Designing an antibody against a surface of mixed charge

The site on tRNA 5-methylaminomethyl-2-thiouridine synthase poses a problem of mixed chemistry. Arginines project from a helix beside an acidic loop, with hydrophobic side chains close by. A binder that covers this surface strips water from charges of both signs, and a side chain that suits one neighbour may repel the next.

Target sequence: MPRYFFHIDNHKPFRDDDGEELPDDNAAWREALRTLRTLESNLDPGQHWRLSVRGPRGPLFDITVDTARLG

Starting antibody Fv: VH: QVQLVQSGAEVKKPGASVKVSCKASGYTFTSYNTHWVRQAPGQGLEWMGETLRIAGLVTYNEKFKGKATMTRDTSTSTAYMELSSLRSEDTAVYYCTIEPLSQGGLDYWGQGTLVTVSS VL: DIVMTQTPLSLSVTPGQPASISCRSSQSLLDDFGEEFLEWYLQKPGQSPKLLIYKASNRFSGVPDRFSGSGSGTDFTLKISRVEAEDVGVYYCFQSYISPYTFGQGTKLEIK

Predicted starting complex, target first:
Amino acid sequence: MPRYFFHIDNHKPFRDDDGEELPDDNAAWREALRTLRTLESNLDPGQHWRLSVRGPRGPLFDITVDTARLG
Amino acid sequence: QVQLVQSGAEVKKPGASVKVSCKASGYTFTSYNTHWVRQAPGQGLEWMGETLRIAGLVTYNEKFKGKATMTRDTSTSTAYMELSSLRSEDTAVYYCTIEPLSQGGLDYWGQGTLVTVSS
Amino acid sequence: DIVMTQTPLSLSVTPGQPASISCRSSQSLLDDFGEEFLEWYLQKPGQSPKLLIYKASNRFSGVPDRFSGSGSGTDFTLKISRVEAEDVGVYYCFQSYISPYTFGQGTKLEIK
């Protein structure tokens, strides 16, 4: 079963040294969205952070969030 | 052999706090999401929230925000749930359970911790 | 919140006879990748709940093949082909699709 790694830069930094076994890339995307949803609960203007997912063949998904106040 | 062993039963007065522990063995603690489920006497099961393996992020059922605080200590393979400002309605058995995302489902459950809140 | 509704709430079954429990969700549990995020649990008297079925139809390891799950979208069924004395307890369906995750009310199965 493929192993995936989830890293968070800025905001709540996390280096995923252990990873987790997931059946496929779709399951990895779903876990990334679950993680994103949790991080979104406390968004403020002026934030920048990134969730990176690595699979067996290297980088797989990258989610970046930038918030800004324009007025 | 995966095991979740919870702390013992507690009797508390209204307004007090309680911290329930859930010690894991037989698996890599940081490889699973941990969930908390409660069951009031004679009632069904109610999902309270989860601690994600990723960064220890916590998603609460909105009903329990401000009531429950979920934490973990990876060095001791122990998850915790603290309940604050206890009321008689908080009397329940509290379960910890884990989710190995390889298939989904709450695969292994602790034995439950009875918290009784009485005046 | 997704509401999970079980029927019946109570079942009395003669040993060796089949049993069927229905679970209905207030919205679809089917994700964009074709998976159903519906689980079934059994809580035997005095015990913690145990997983029986995940993703609507997959038996968890060690679960006897007399248990089967079916259904899709909003309508799901747990079937026991031949009820045994050890099957007594409360059965719960559970959606793990959209937070907050929610259980059905439970179905108490008794031997007649």

All structures and outcomes here are model predictions, and experiments might show something different. Numbering runs sequentially along each chain and follows no antibody scheme. Binder residues are always marked heavy or light, and unmarked residues belong to the target.

At the start, heavy Glu50 and heavy Glu99 form salt bridges with the target's Arg34, light Asp31 pairs with Arg30, and heavy Arg53 pairs with Asp16 and Glu20. Nonpolar residues of heavy CDR2 cover Phe6, Phe14 and Leu39. Each step makes several swaps in the incumbent, the best design so far, and they are carried forward only if the result beats it.

1. On the matter of heavy N33L and light F37I, predicted binding suffers. Heavy Asn33, in CDR1, only grazes Glu31 and Arg34, whereas leucine rests against Arg34. Light Phe37, also in CDR1, lies against Arg30, and isoleucine gives up that contact. The hydrogen bonds to Asp18 and the Gly19 backbone go too. An aromatic face is a good partner for arginine, so its removal may contribute to the loss.

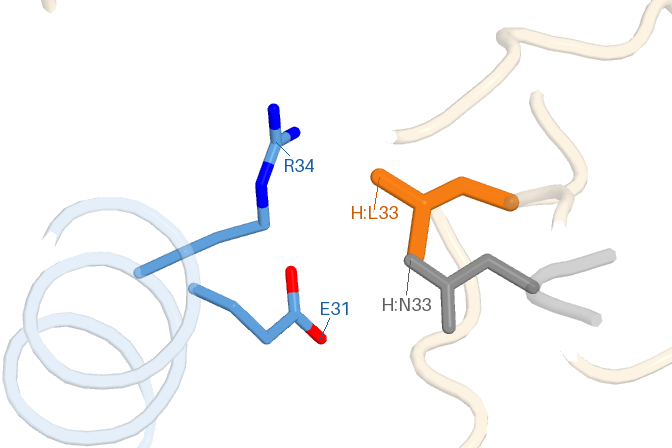
Heavy N33L is shown near Glu31 and Arg34, with the old side chain gray, the new one orange and target residues blue. Only one of the repeated predictions is pictured each time, with dashes for its possible hydrogen bonds; only those that persist from model to model count as bonds in the text.

2. The computed binding call for heavy L52M, heavy L57R and light F37Y is a loss. In CDR2, heavy Met52 keeps the contact with Arg34 and adds Thr35, while light Tyr37 stays on Arg30. Heavy Arg57 hydrogen-bonds to Thr38 but abandons the leucine's contact with Leu39, and heavy Thr59 loses its own bond to Thr38. The new polar contacts may simply replace an existing one at the cost of hydrophobic cover.

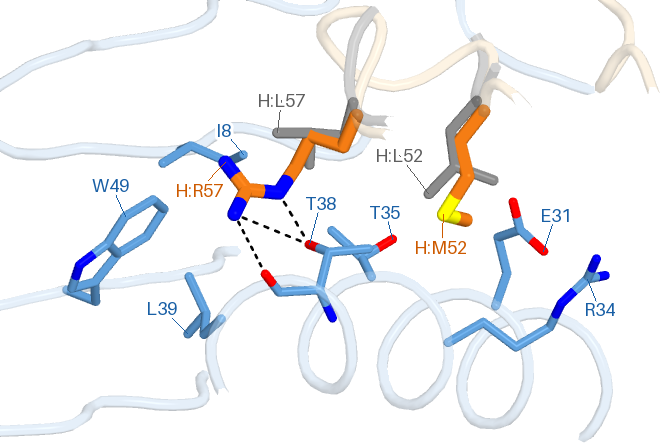
Heavy L57R and L52M are shown with target residues including Arg34, Thr35, Thr38 and Leu39.

3. Modelling suggests that, with heavy T30K, light D32Q and light S99P, the binder gains affinity. Light Ser99, in CDR3, has no lasting contact, but proline settles against Arg37. Light Gln32 just brushes Trp29, and heavy Lys30 forfeits the threonine's hydrogen bond to Asp18. Elsewhere, heavy Asn33 gains a hydrogen bond to Glu31 and light Glu35 a salt bridge with Arg30. Proline may help by stiffening its loop, though no swap can be credited alone. All three enter the incumbent.

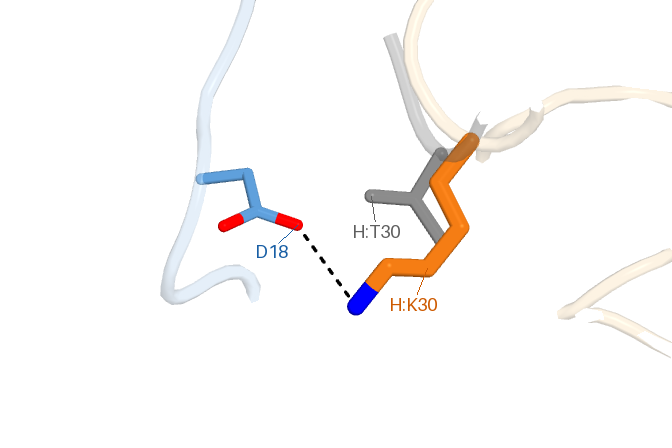
Heavy T30K is shown with the target's Asp18.

4. With heavy N33Y and heavy L52M, predicted binding suffers. Tyrosine keeps the asparagine's hydrogen bond to Glu31 and also presses against Glu31 and Arg34. Methionine extends the leucine's reach from Arg34 to Thr35 and Thr38. Contacts are only added, so they do not explain the loss.

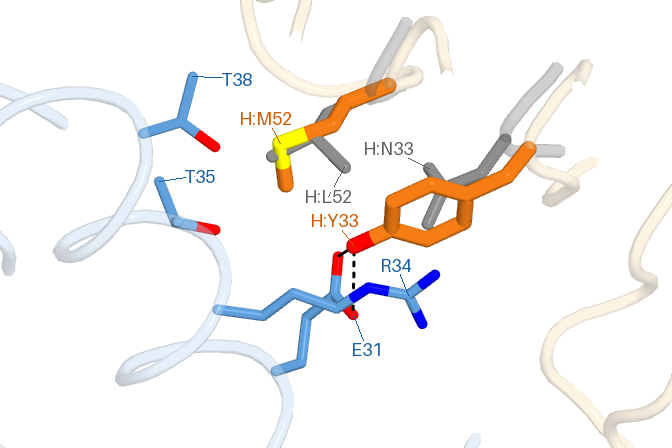
Heavy L52M and N33Y are shown with the target's Glu31, Arg34, Thr35 and Thr38.

5. The modelled call for heavy R53I, heavy V58P and light D31G is a loss of affinity. Heavy Ile53 still touches Glu20 but cannot make the arginine's salt bridges to Asp16 and Glu20, and light Gly31 drops the bridge to Arg30. Heavy position 58 remains at the fringe of Thr38. A new hydrogen bond from heavy Ser31 to Glu20 apparently cannot repay the charge pairing removed from both the loop and the helix.

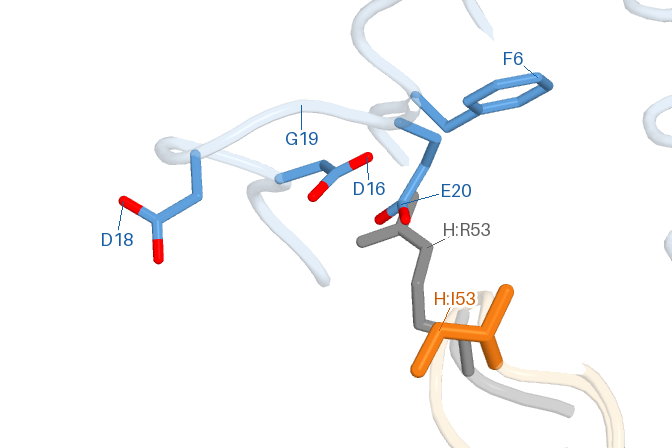
Heavy R53I is shown with the target's Phe6, Asp16, Asp18, Gly19 and Glu20.

6. Modelling suggests that, with heavy R53H, V58Y and T59Q, the binder loses a great deal of affinity. Histidine, shorter than arginine and mostly neutral, offers the acidic loop only a hydrogen bond to Glu20. Heavy Gln59 loses the threonine's bond to Thr38, which heavy Tyr58, like the valine before it, scarcely reaches. The bond from heavy Asn33 to Glu31 also disappears. This thinning of polar contacts is a plausible cause.

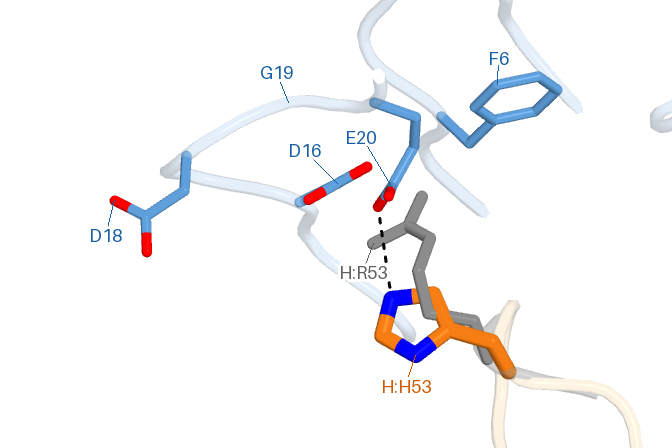
Heavy R53H is shown with target residues including Asp16, Gly19 and Glu20.

7. On the matter of heavy A55F, heavy T59Y and light P99V, predicted binding suffers badly. Heavy Phe55 adds Ile8 to the alanine's contact with Phe14. Heavy Tyr59 trades the hydrogen bond to Thr38 for contact with Arg37, which light Val99 still touches and heavy Glu50 now pairs with. The contacts hardly account for so large a drop, although crowding, the missing Thr38 bond and the loss of proline's rigidity are candidates.

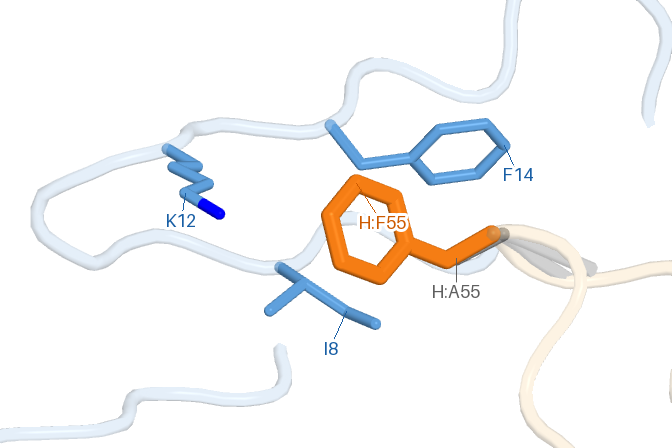
Heavy A55F is shown with the target's Ile8, Lys12 and Phe14.

8. The computed binding call for light F37W and light P99D is a loss. Tryptophan lies against Arg30 as phenylalanine does, and aspartate replaces the proline's nonpolar contact with a salt bridge to Arg37. Meanwhile light Glu35 loses its bridge to Arg30. A new ion pair must pay for shedding water, and this one may not also cover a lost pair and a looser loop.

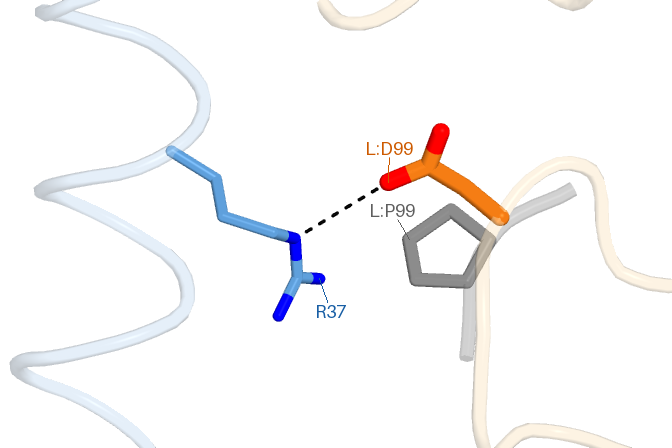
Light P99D is shown with the target's Arg37.

9. Modelling suggests that heavy R53G and light F33V cost the binder much of its affinity. Glycine removes everything heavy Arg53 does at Asp16, Gly19 and Glu20. In CDR1, light Val33 keeps the phenylalanine's contact with Asn26 but no longer reaches Trp29. Heavy Asn33 also lets go of Glu31. As in steps 5 and 6, the acidic loop is left without its positive partner, which probably matters.

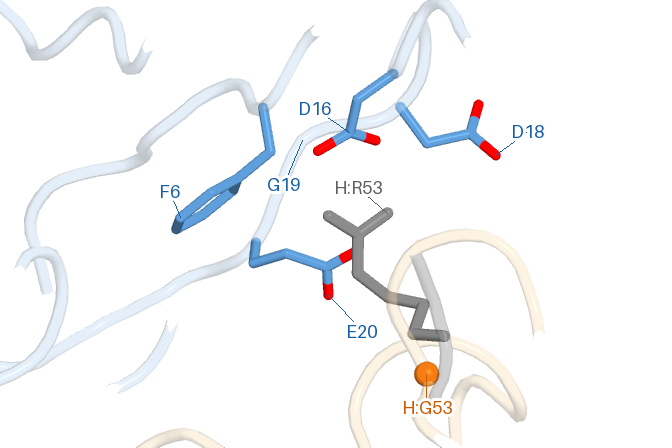
Heavy R53G is shown with target residues including Asp16, Asp18, Gly19 and Glu20.

10. With heavy E50K, heavy L101R and light F37W, predicted binding suffers severely. Heavy Lys50 puts a positive charge beside Arg34, where glutamate makes a salt bridge. In CDR3, heavy Arg101 leaves the leucine's place on Glu31 for Gly19 and Glu20, but comes close to Arg3. Light Trp37 meets Arg34 instead of Arg30, and the whole binder shifts on the target. Repulsion between like charges is a likely reason.

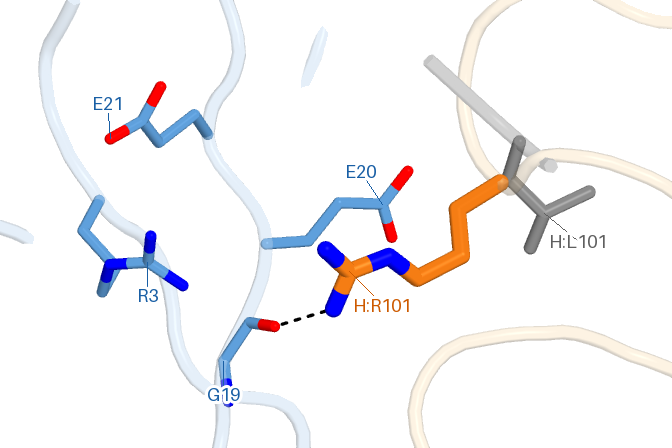
Heavy L101R is shown with the target's Arg3, Gly19, Glu20 and Glu21, with the old binder superimposed on the new pose.

11. The modelled binding call for heavy N33H and heavy L101P is a gain. Histidine preserves the hydrogen bond to Glu31 and lays its ring against Arg34, while proline touches Glu20 in place of the leucine's Glu31. Tyrosine makes similar contacts in step 4, which loses, so these contacts alone are no explanation. Histidine's smaller ring may fit better, or proline may steady heavy CDR3. Both swaps join the incumbent.

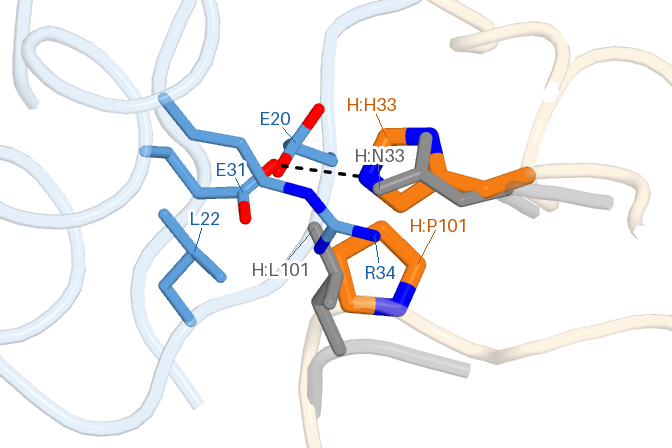
Heavy L101P and N33H are shown with the target's Glu20, Leu22, Glu31 and Arg34.

12. Modelling suggests that, with heavy H33E and heavy E99Q, affinity falls sharply. Heavy Gln99, in CDR3, loses the glutamate's salt bridge to Arg34. Heavy Glu33 supplies a replacement, but sets a negative charge next to Glu31, where histidine makes a hydrogen bond. It seems that an acid serving Arg34 must also stay clear of the target's own acids.

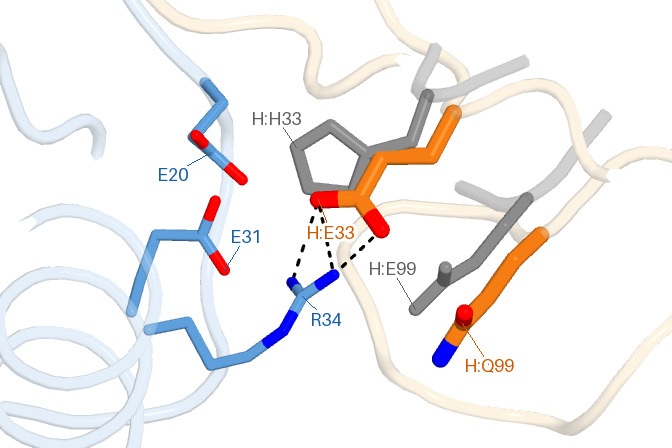
Heavy H33E and E99Q are shown with the target's Glu20, Glu31 and Arg34.

13. On the matter of heavy I54H and heavy A55L, predicted binding suffers greatly. Heavy Ile54 covers Phe6 and Phe14, whereas histidine keeps Phe6, releases Phe14 and hydrogen-bonds to Glu20 and Thr35. Heavy Leu55 adds Ile8 to its contact with Phe14. A polar ring may be ill suited to this oily patch, and extra bulk at heavy position 55 accompanies a large loss here as in step 7.

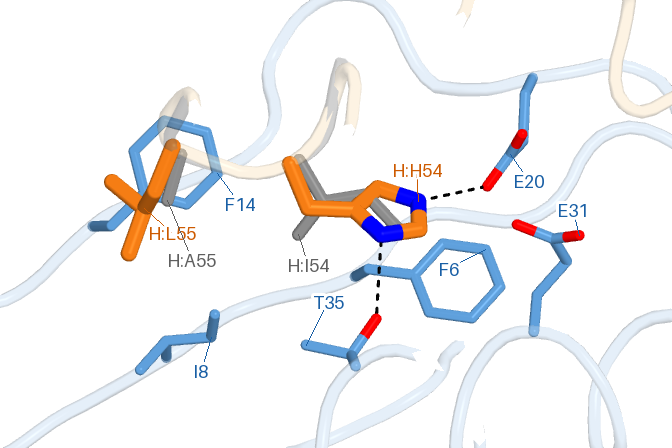
Heavy I54H and A55L are shown with target residues including Phe6, Ile8, Phe14, Glu20 and Thr35.

14. The computed binding call for heavy L57I, heavy S102D and light D31F is a large loss. Heavy Ile57 retains Thr38 and Leu39 and adds Lys12. Heavy Asp102 exchanges the serine's contact with Met1 for a salt bridge to Arg30, while light Phe31 surrenders the aspartate's bridge and lies against Arg30 and Leu33. The incumbent's hydrogen bond from light Tyr101 to Arg37 also goes. Pairing Arg30 from heavy CDR3 may be a poor substitute for light Asp31.

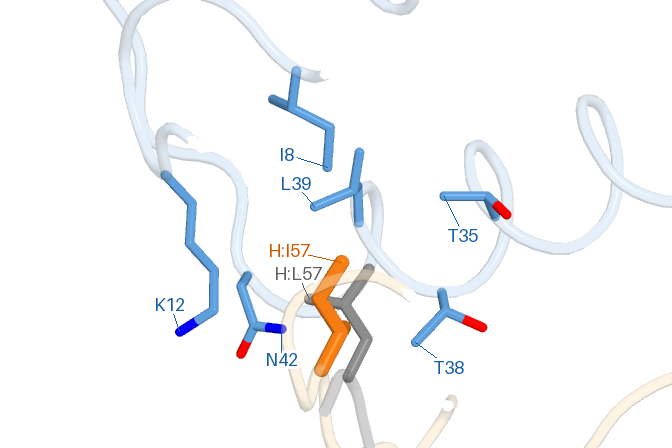
Heavy L57I is shown with target residues including Lys12, Thr38 and Leu39.

15. Modelling suggests that, with heavy E50S and heavy L57F, the binder loses affinity. Phenylalanine spreads beyond Thr38 and Leu39 to Ile8, Lys12 and Thr35. Serine, however, leaves Arg34 without its bridge to heavy position 50, and light Tyr101 again loses its bond to Arg37. The broader nonpolar contact apparently does not make up for these polar ones.

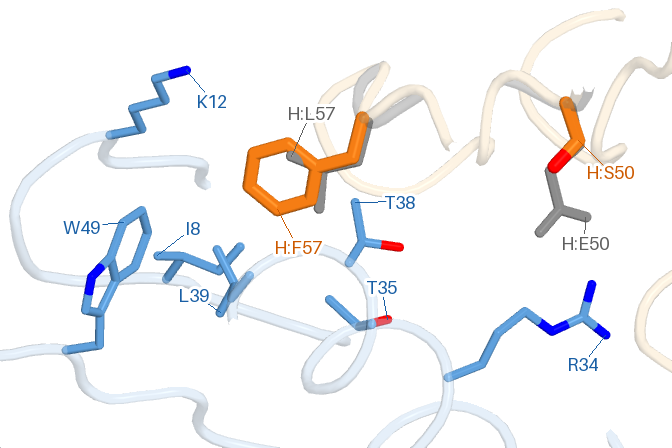
Heavy L57F and E50S are shown with target residues including Ile8, Lys12, Arg34, Thr38 and Leu39.

16. With heavy E99D, light F37L and light P99Y, predicted binding suffers badly. The shorter heavy Asp99 still pairs with Arg34. Light Leu37 loses the contact with Arg30, as isoleucine does in step 1, and light Tyr99 leaves Arg37 and merely skims Arg34 and Thr38. Reduced cover of Arg30 and Arg37 is a reasonable explanation, though the shorter acid may also contribute.

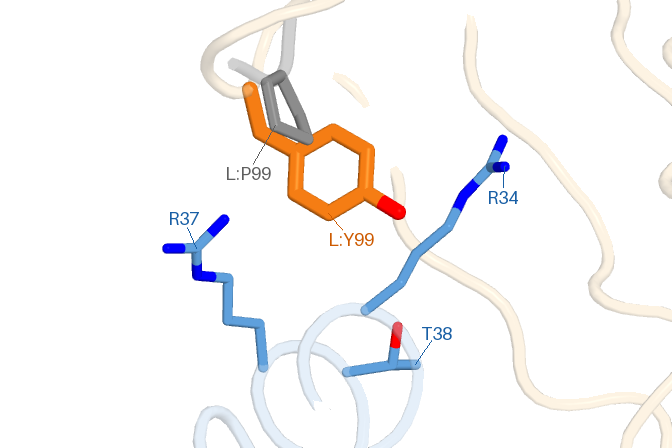
Light P99Y is shown with the target's Arg34, Arg37 and Thr38.

17. The modelled binding call for heavy P101L, heavy D107H and light F33L is a large loss. Heavy Leu101 touches Glu20 as proline does, and heavy position 107 has no lasting target contact with either residue. Light Leu33 keeps Asn26 but trades Trp29 for Arg30, from which light Phe37 withdraws. The lost aromatic contacts may be responsible, or the heavy swaps may unsettle CDR3.

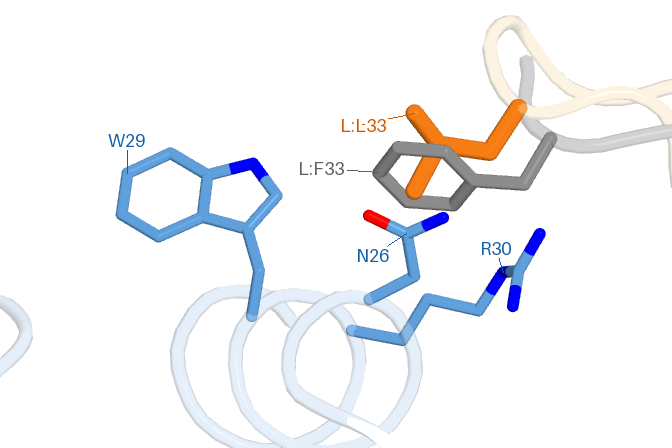
Light F33L is shown with the target's Asn26, Trp29 and Arg30.

The best design overall is the incumbent from step 11, which carries heavy T30K, N33H and L101P with light D32Q and S99P. It is predicted to bind far better than the starting antibody, and its interface is modelled with confidence.

Final sequence: VH: QVQLVQSGAEVKKPGASVKVSCKASGYTFKSYHTHWVRQAPGQGLEWMGETLRIAGLVTYNEKFKGKATMTRDTSTSTAYMELSSLRSEDTAVYYCTIEPPSQGGLDYWGQGTLVTVSS VL: DIVMTQTPLSLSVTPGQPASISCRSSQSLLDQFGEEFLEWYLQKPGQSPKLLIYKASNRFSGVPDRFSGSGSGTDFTLKISRVEAEDVGVYYCFQSYIPPYTFGQGTKLEIK

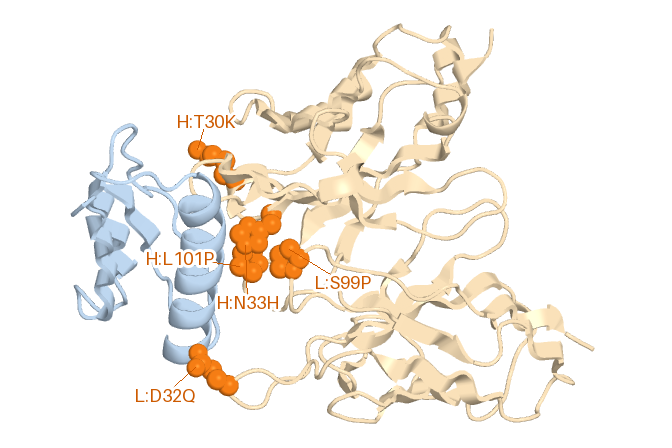
The whole final complex is shown with the target pale blue, the binder pale orange and the side chains that differ from the start as orange spheres.

Because no swap is tested alone, what this target wants from each position remains an inference. Above all, the predictions favor well-placed opposite charges: glutamates at heavy 50 and heavy 99 for Arg34, aspartate at light 31 for Arg30, and arginine at heavy 53 for Asp16 and Glu20. The match is imperfect, since light Lys55 sits near Arg30 in the final model.

Around those charges, the predictions favor phenylalanines at light 33 and light 37 against Trp29 and Arg30, and modest nonpolar side chains in heavy CDR2. There, heavy Leu52 meets Arg34, heavy Ile54 and heavy Ala55 cover the Phe6 and Phe14 patch, and heavy Leu57 lies on Thr38 and Leu39. Heavy His33, heavy Thr59 and light Tyr101 supply hydrogen bonds to Glu31, Thr38 and Arg37 respectively. Both gains include a CDR3 proline, at light 99 or heavy 101.

The predictions disfavor bringing like charges together, removing or relocating the established salt bridges, and enlarging side chains merely to touch more of the target.